Engineer: Which surface of the target does the binder cover?

Analyst: The target is a purine nucleoside phosphorylase from Pseudomonadota. The binder, a nanobody, lies across two helices and the neighbouring strands and loops, a surface that mixes charged, polar and hydrophobic side chains. Every structure and outcome here is a computer prediction, and none is a measurement.

Engineer: The target sequence is: MTDEHRLTHPDWPVPSQVHAIITTRVGGSSRGAFQGLNLASHVGDDPKKVAANRLELERLANLPSQPVWLNQTHSTQVIAADSNIGLLTEHQSGVQKEQQASHHNNSNTALDADASVSSSSNVVCCVLTADCLPILLTNQQGDWVAAIHAGWRGLLNGIIENTLSQYSSSTHELLAWLGPAISQAKFEVGAEVRQMFLSQNASDDVFFKVSGEKYLADLYGIARRKLNQQHVDVYGGDYCTYQQPELFYSYRRDGETGRMASLIWFDRIN

The starting nanobody is: QVQLVETGGGLVQPGGSLRLSCTASGFTIKYKDMTWYRQAPGKQRELVAVIYSSRGTANYTDSVRGRFTISRDNTKNMVYLQMNSLKPEDTAVYYCNVFGGDSWGQGTQVTVSS

Folding the sequences together gives this model.
Amino acid sequence: MTDEHRLTHPDWPVPSQVHAIITTRVGGSSRGAFQGLNLASHVGDDPKKVAANRLELERLANLPSQPVWLNQTHSTQVIAADSNIGLLTEHQSGVQKEQQASHHNNSNTALDADASVSSSSNVVCCVLTADCLPILLTNQQGDWVAAIHAGWRGLLNGIIENTLSQYSSSTHELLAWLGPAISQAKFEVGAEVRQMFLSQNASDDVFFKVSGEKYLADLYGIARRKLNQQHVDVYGGDYCTYQQPELFYSYRRDGETGRMASLIWFDRIN
Amino acid sequence: QVQLVETGGGLVQPGGSLRLSCTASGFTIKYKDMTWYRQAPGKQRELVAVIYSSRGTANYTDSVRGRFTISRDNTKNMVYLQMNSLKPEDTAVYYCNVFGGDSWGQGTQVTVSS
Repeated sequence: MTDEHRLTHPDWPVPSQVHAIITTRVGGSSRGAFQGLNLASHVGDDPKKVAANRLELERLANLPSQPVWLNQTHSTQVIAADSNIGLLTEHQSGVQKEQQASHHNNSNTALDADASVSSSSNVVCCVLTADCLPILLTNQQGDWVAAIHAGWRGLLNGIIENTLSQYSSSTHELLAWLGPAISQAKFEVGAEVRQMFLSQNASDDVFFKVSGEKYLADLYGIARRKLNQQHVDVYGGDYCTYQQPELFYSYRRDGETGRMASLIWFDRIN
Repeated sequence: QVQLVETGGGLVQPGGSLRLSCTASGFTIKYKDMTWYRQAPGKQRELVAVIYSSRGTANYTDSVRGRFTISRDNTKNMVYLQMNSLKPEDTAVYYCNVFGGDSWGQGTQVTVSS
């Protein structure tokens, strides 16, 4: 009923043609373990409910095109969303929409990646999360956007670095928004995870707090370090998906659950 | 140009306290993550504490957690490190910086000795 809690909007100093939207679980048609606005088709929810929720998102956010959905595998792979529009548009056009309703297996054309970038207007970069860190990127001119899905494996293995390498100019021009993820207070990891980060950068020790035989890891802090080292201005990171169940799905809290989406695009400037 | 001036160091006995201050100029700290590092003789500079620009959330190495508190005053463009229950292994030159910054001040010496 209340649209106030369905979407959140980054409060960051980007050009007015840049649009960034982060969904919550509020609204939508999914039930049970997926109650609300579940946007993920691969988590065990009813495909008809997910399709309805995705259409609701397009209306609520006034999206200029269908989001470029990714098959996220906790990798470091980055795709150019605008370079793949032709293939995806064939499956998402009016004719393809009719055929897609008849052939529900079109998800096999989704590209394996954990981030996407675009230099083209009206291309919607998108990632799905329930605890992993969504990162939205744009530049000071507002003509380049990216979305990153960053769990601890992607952070360790370089998803941020790989995504930033796609930007052809100085990373000093970039701004990042850290969307809702699991906070350090609830993100318990084994000592082996900590050791892997410390072997790469000993100063990452500040992001791991001892908790018995395990550690509480600060995904926000690790991402901030990586972005700051590339001179990207960083904003957001004020939520905890685990501690705010009224707003967010959390895999660590609930196991089987839905996903929020984080979306970014820019308009053509008149 | 970024300038960072650290003050407040000194000689203190084990168990004592010091409050370090960092004055930043050439930029505003309001939207920056700020840090304290330390460098003991013969060792590499190590990150000790970080305070994020959003909500002032902070993080620490385990060796100082519960004893040190990083804070910020955006209106004065200053960062602080309150150091309590000091130990001889805390002896070092302390530096503040923007997280990811390459410009370093002179630092301030903290010596914990009986």

How do they meet?

Analyst: Numbering runs sequentially along each chain, without an antibody scheme. In the binder's CDR1, Lys32 and Asp33 form salt bridges with target Asp233 and Arg224, respectively. CDR2 reaches target Gln184, Asp218, Arg224 and Asp238, while Phe99 in CDR3 rests against target Phe207, Arg225 and Asn228. Each step is compared with the incumbent, the best design so far.

Engineer: Start with p.Ser54His in CDR2. Is predicted binding stronger or weaker?

Analyst: Much weaker, so the starting design stays. Binder Ser54 hydrogen-bonds to target Arg224, Asp238 and the Gly236 backbone. Histidine leans against Gly236 and Asp238 but keeps only the Asp238 bond, and binder Asn59 stops nestling against target Val206. The ring may be too bulky here, shifting the loop.

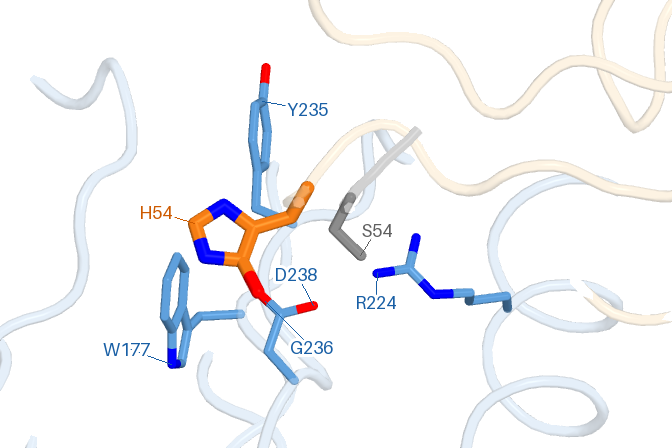
The p.Ser54His swap near target Arg224, Gly236 and Asp238, with the old side chain gray, the new one orange and target residues blue. Only one of the repeated predictions is pictured each time, with dashes for its possible hydrogen bonds; the description keeps to bonds found in a majority of the models.

Engineer: Characterise the effect of p.Asp33Gly, in CDR1, on binding.

Analyst: Very unfavourable in the prediction, and it is dropped. Binder Asp33 lies against target Arg224, pairs with its positive charge and hydrogen-bonds to Asn228. The glycine variant cannot be placed reliably, so its contacts are unknown, but losing the carboxylate plausibly removes an anchor.

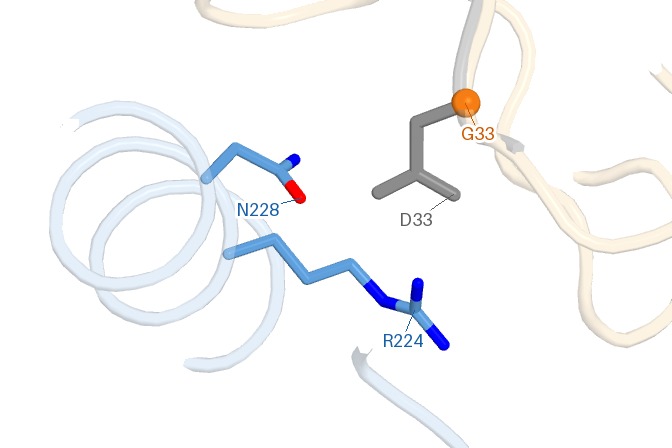
The p.Asp33Gly variant laid onto the earlier design's pose, beside target Arg224 and Asn228.

Engineer: How does p.Asn59His, in CDR2, affect recognition of the target?

Analyst: Predicted recognition suffers badly, and the incumbent stands. Binder Asn59 hydrogen-bonds to target Gln184, Asp218 and the Val206 backbone. With histidine, no dependable binding arrangement emerges. A small amide both donates and accepts hydrogen bonds, and a ring probably cannot reproduce its geometry.

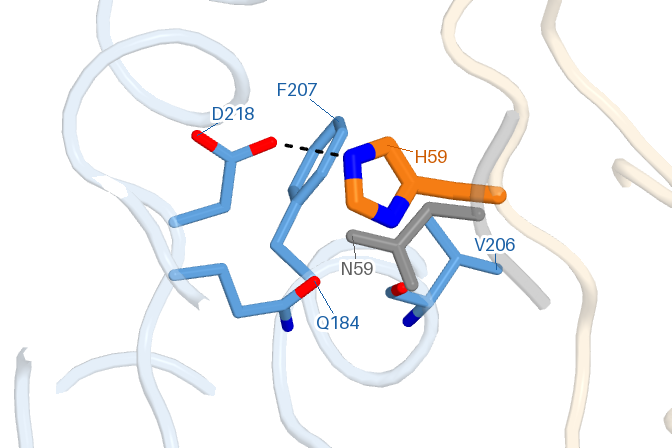
The p.Asn59His swap among target Gln184, Val206, Phe207 and Asp218.

Engineer: With p.Arg55Ser, also in CDR2, would the complex be more or less stable?

Analyst: More stable, as modelled, and this becomes the incumbent. Binder Arg55 rests against target Asp238 without forming a salt bridge, despite their opposite charges. Ser55 hydrogen-bonds to Asp238 through its own backbone. Perhaps shedding a long, flexible side chain lets the loop settle.

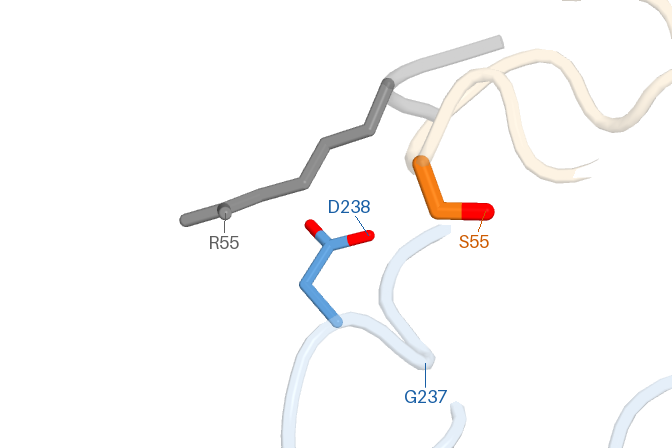
The p.Arg55Ser swap beside target Gly237 and Asp238.

Engineer: Take p.Lys32Arg and p.Ser54Pro together. Stronger or weaker?

Analyst: Predicted binding is far weaker, and neither is kept. The incumbent has binder Lys32 paired with target Asp233, and Ser54 bonded to target Arg224, Gly236 and Asp238. The variant's position on the target is uncertain. Arginine keeps the charge but changes its shape, while proline removes a hydroxyl and constrains the backbone. Either swap could be responsible.

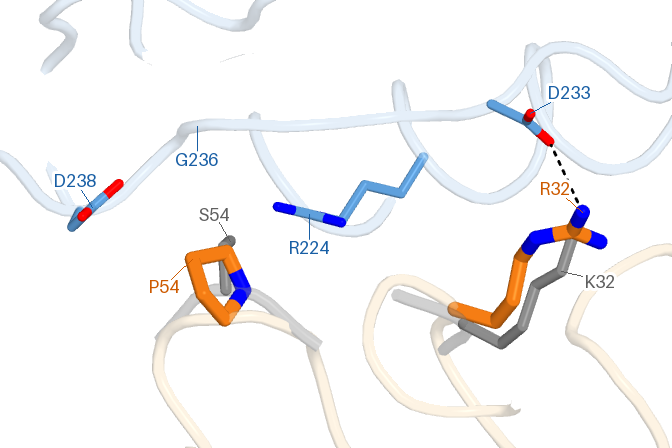
The p.Ser54Pro and p.Lys32Arg swaps with target Arg224, Asp233, Gly236 and Asp238.

Engineer: What is the effect of p.Tyr31Val in CDR1 with p.Phe99Asn in CDR3?

Analyst: Favourable: computed binding improves, and both carry forward. Binder Tyr31 lies against target Tyr235, whereas valine only grazes it and Asp233. Asn99 keeps phenylalanine's contact with target Asn228 but gives up Phe207 and Arg225.

Elsewhere, binder Val50 meets target Val206, Ser53 bonds to target Arg224, and binder Asp62 no longer sits close to the like-charged target Asp205. Binder Asp33 loses its close fit against Arg224, and Ser54 its bond to Asp238. The gain may come from this resettling, and neither swap can be credited alone.

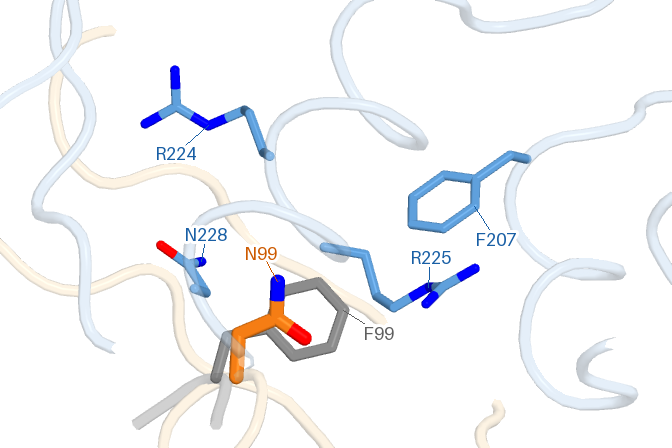
The p.Phe99Asn swap near target Phe207, Arg224, Arg225 and Asn228.

Engineer: What does p.Asn59Met do to recognition?

Analyst: It suffers severely in the prediction, so Asn59 stays. No trustworthy placement is found for the variant. Methionine might suit hydrophobic target Val206, but it cannot replace the amide's hydrogen bonds to that residue's backbone, Gln184 and Asp218, which probably matter more.

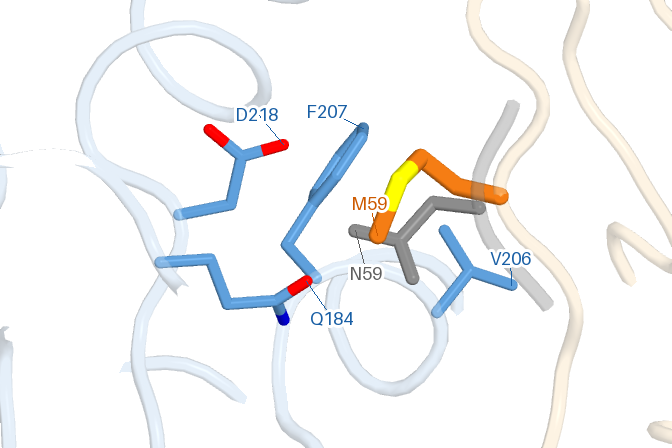
The p.Asn59Met swap with target Gln184, Val206, Phe207 and Asp218.

Engineer: Would p.Asp33Glu make the complex more or less stable?

Analyst: Much less stable, by prediction, and it is discarded. The incumbent's Asp33 forms a salt bridge with target Arg224. Glutamate carries the same charge on a longer arm, yet its variant has no clear docking position. Together with glycine, this suggests that the site needs a negative charge at aspartate's reach.

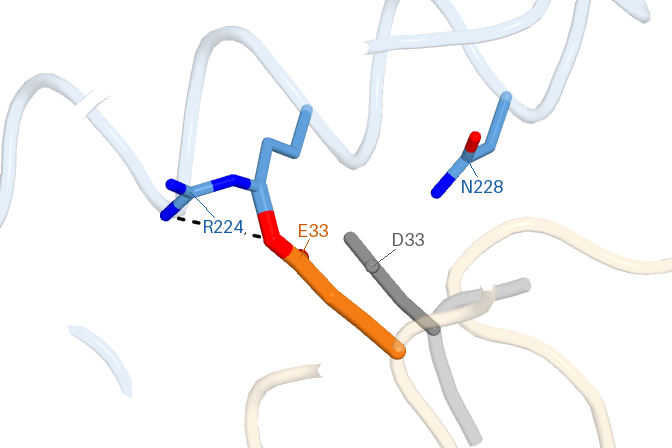
The p.Asp33Glu swap beside target Arg224 and Asn228.

Engineer: Is binding stronger or weaker with p.Gly100Phe in CDR3?

Analyst: Stronger in the model, giving a new incumbent. Binder Gly100 merely brushes target Gln229. Phenylalanine settles against target Phe207, Arg225, Asn228 and Gln229, and its backbone hydrogen-bonds to Gln229. Binder Asn99 gains a bond to target His231, Asp33 closes against target Arg224 again, and Asp62 meets target Lys209. The ring covers surface that Phe99 once touched, and burying an aromatic neighbour and the hydrocarbon stretches of polar side chains likely explains the gain.

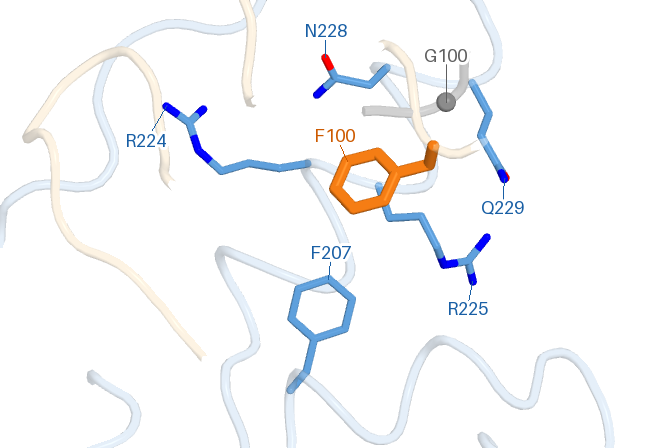
The p.Gly100Phe swap among target Phe207, Arg224, Arg225, Asn228 and Gln229.

Engineer: How would you characterise p.Ser54Ala?

Analyst: Neutral: predicted binding is essentially unaltered, and Ser54 stays. Serine bonds to target Arg224 and the Gly236 backbone, while alanine makes no lasting contact. Those bonds therefore seem dispensable in this design, and histidine's earlier penalty looks more like a matter of bulk.

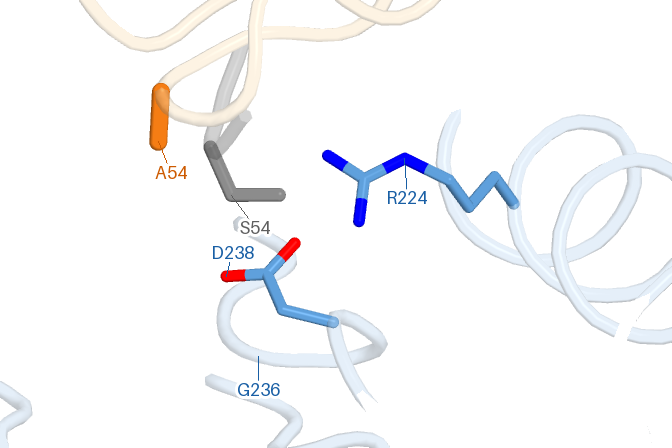
The p.Ser54Ala swap near target Arg224, Gly236 and Asp238.

Engineer: Help me understand recognition with p.Asn59Leu and p.Asn99His combined.

Analyst: Predicted recognition suffers, and neither is retained. Binder Leu59 touches target Phe207 and Asp218 but lacks asparagine's hydrogen bonds. His99 contacts target Asn228 and His231 without Asn99's bond to the latter. Binder Tyr52 gains a bond to the target Gly221 backbone, and Asp102 one to His231. However, Tyr52 loses its snug fit against Phe207 and Gly221, as does Asp33 against Arg224. Losing the amides' bonds could explain the decline, but the swaps cannot be separated.

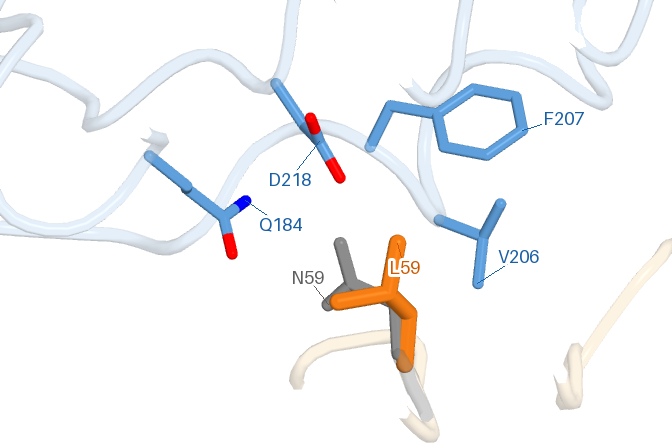
The p.Asn59Leu swap among target Gln184, Val206, Phe207 and Asp218.

Engineer: Is the complex more or less stable with p.Asn99Thr?

Analyst: Far less stable, as computed, so the incumbent holds. Binder Asn99 rests on target Asn228 and bonds to His231, whereas threonine only skims Asn228. Neighbouring Phe100 loses target Phe207, Asn228 and its backbone bond to Gln229. A new bond from binder Ser53 to the target Val234 backbone does not compensate. Asparagine seems to help position the ring next door, which a shorter, branched side chain may disturb.

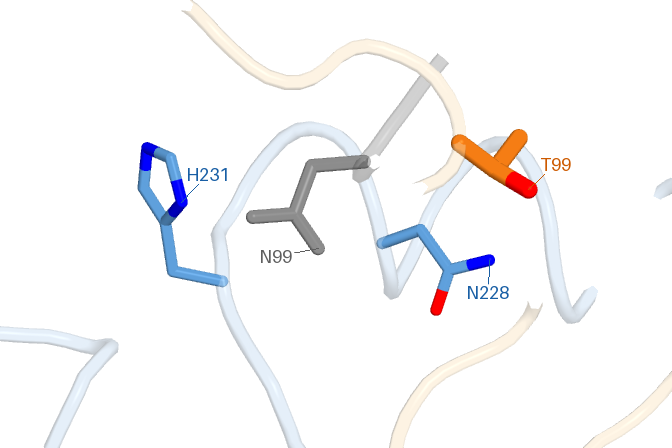
The p.Asn99Thr swap beside target Asn228 and His231.

Engineer: And p.Ser55Pro, stronger or weaker?

Analyst: Neither; predicted binding is about equal, and serine remains. By now binder Ser55 only lightly touches target Asp238, and proline is similarly loose against Gly237 and Asp238. Binder Ser54 loses its bond to the target Gly236 backbone at no evident cost, consistent with the alanine result.

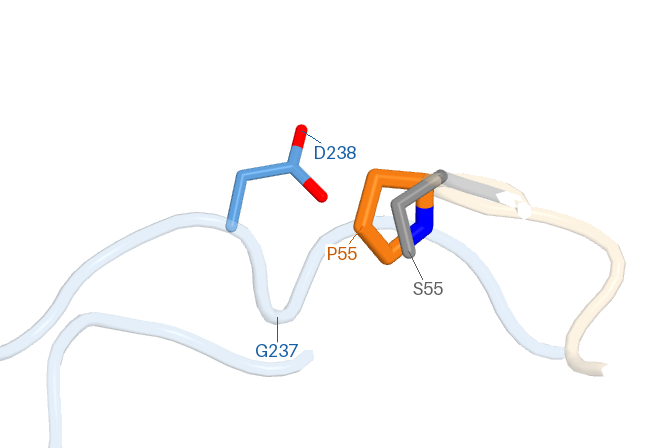
The p.Ser55Pro swap next to target Gly237 and Asp238.

Engineer: What effect does p.Ser55Thr have?

Analyst: A neutral one in the prediction, leaving the incumbent in place. Threonine sits more fully against target Asp238 than serine does, without an apparent benefit. Binder position 55 seems to accept various compact residues, so the earlier gain probably owes more to removing arginine than to adding serine.

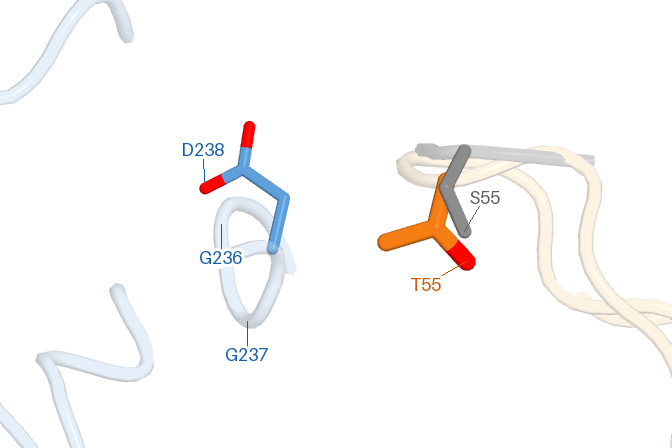
The p.Ser55Thr swap beside target Gly236, Gly237 and Asp238.

Engineer: How well is the target recognised after p.Asn99Arg?

Analyst: Far less well, the model predicts, and the swap is set aside. Binder Asn99 fits against target Asn228 and bonds to His231, but the arginine variant yields no credible arrangement to inspect. Its length, or its positive charge near target Arg225, may be the obstacle.

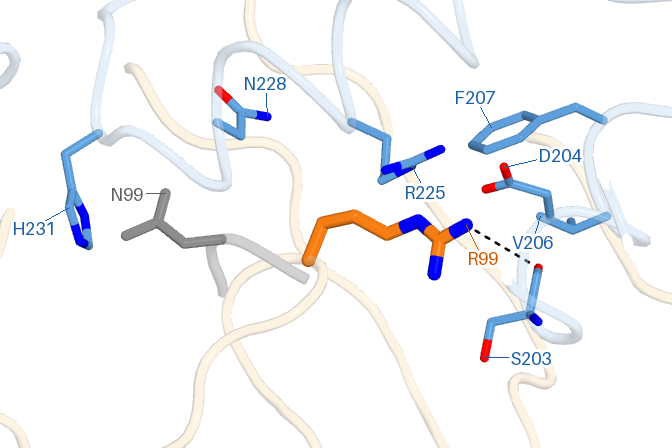
The p.Asn99Arg swap with target residues including Phe207, Arg225, Asn228 and His231.

Engineer: Would p.Phe100Leu leave the complex more or less stable?

Analyst: Much less stable in the prediction, so Phe100 stays. Leucine touches target Asn228, Gln229 and His231, but loses Phe207, Arg225 and the backbone bond to Gln229. Binder Asn99 also loses its bond to His231, and Asp33 its close fit against Arg224. Hydrophobicity alone appears insufficient, and the site seems to need the ring's reach and flat face.

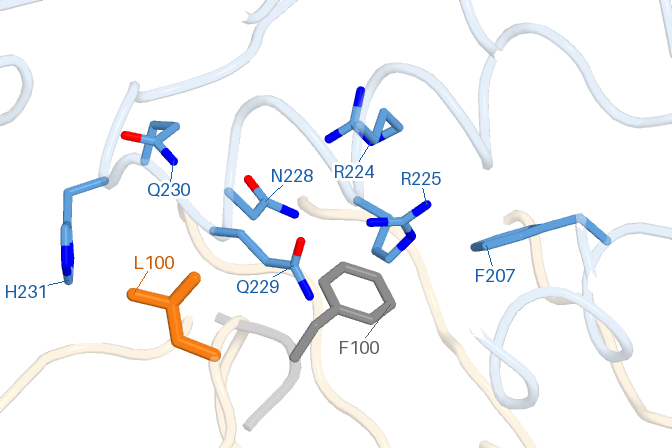
The p.Phe100Leu swap with target residues including Phe207, Arg225, Asn228, Gln229 and His231.

Engineer: Which design comes out best overall?

Analyst: The one carrying p.Tyr31Val, p.Arg55Ser, p.Phe99Asn and p.Gly100Phe. It is predicted to bind far better than the start, with a confidently modelled interface. Its sequence is: QVQLVETGGGLVQPGGSLRLSCTASGFTIKVKDMTWYRQAPGKQRELVAVIYSSSGTANYTDSVRGRFTISRDNTKNMVYLQMNSLKPEDTAVYYCNVNFGDSWGQGTQVTVSS

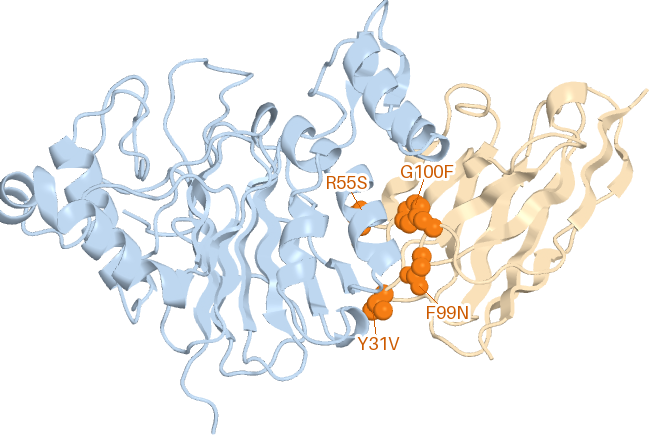
The whole final complex, with the target pale blue, the binder pale orange and side chains that differ from the start as orange spheres.

Engineer: What does this target want from a binder?

Analyst: The predictions favour an aromatic ring at binder position 100, spanning target Phe207 and the helix bearing Arg225, Asn228 and Gln229, with asparagine at 99 reaching target His231. They favour aspartate at 33 against target Arg224, and asparagine at 59 bonded to target Gln184, Asp218 and the Val206 backbone.

Binder Lys32 pairs with target Asp233, Tyr52 lies against target Phe207, Gly221 and Arg224, and Leu47, Val50 and Thr61 cover target Val206, though no step isolates their contributions. Position 54 does well with serine or alanine, and 55 with serine, threonine or proline.

The predictions disfavour histidine at 54, arginine at 55, glycine or glutamate at 33, histidine or methionine at 59, threonine or arginine at 99, and glycine or leucine at 100. At the anchoring positions, matching charge or hydrophobicity is not enough: length and shape need to match too.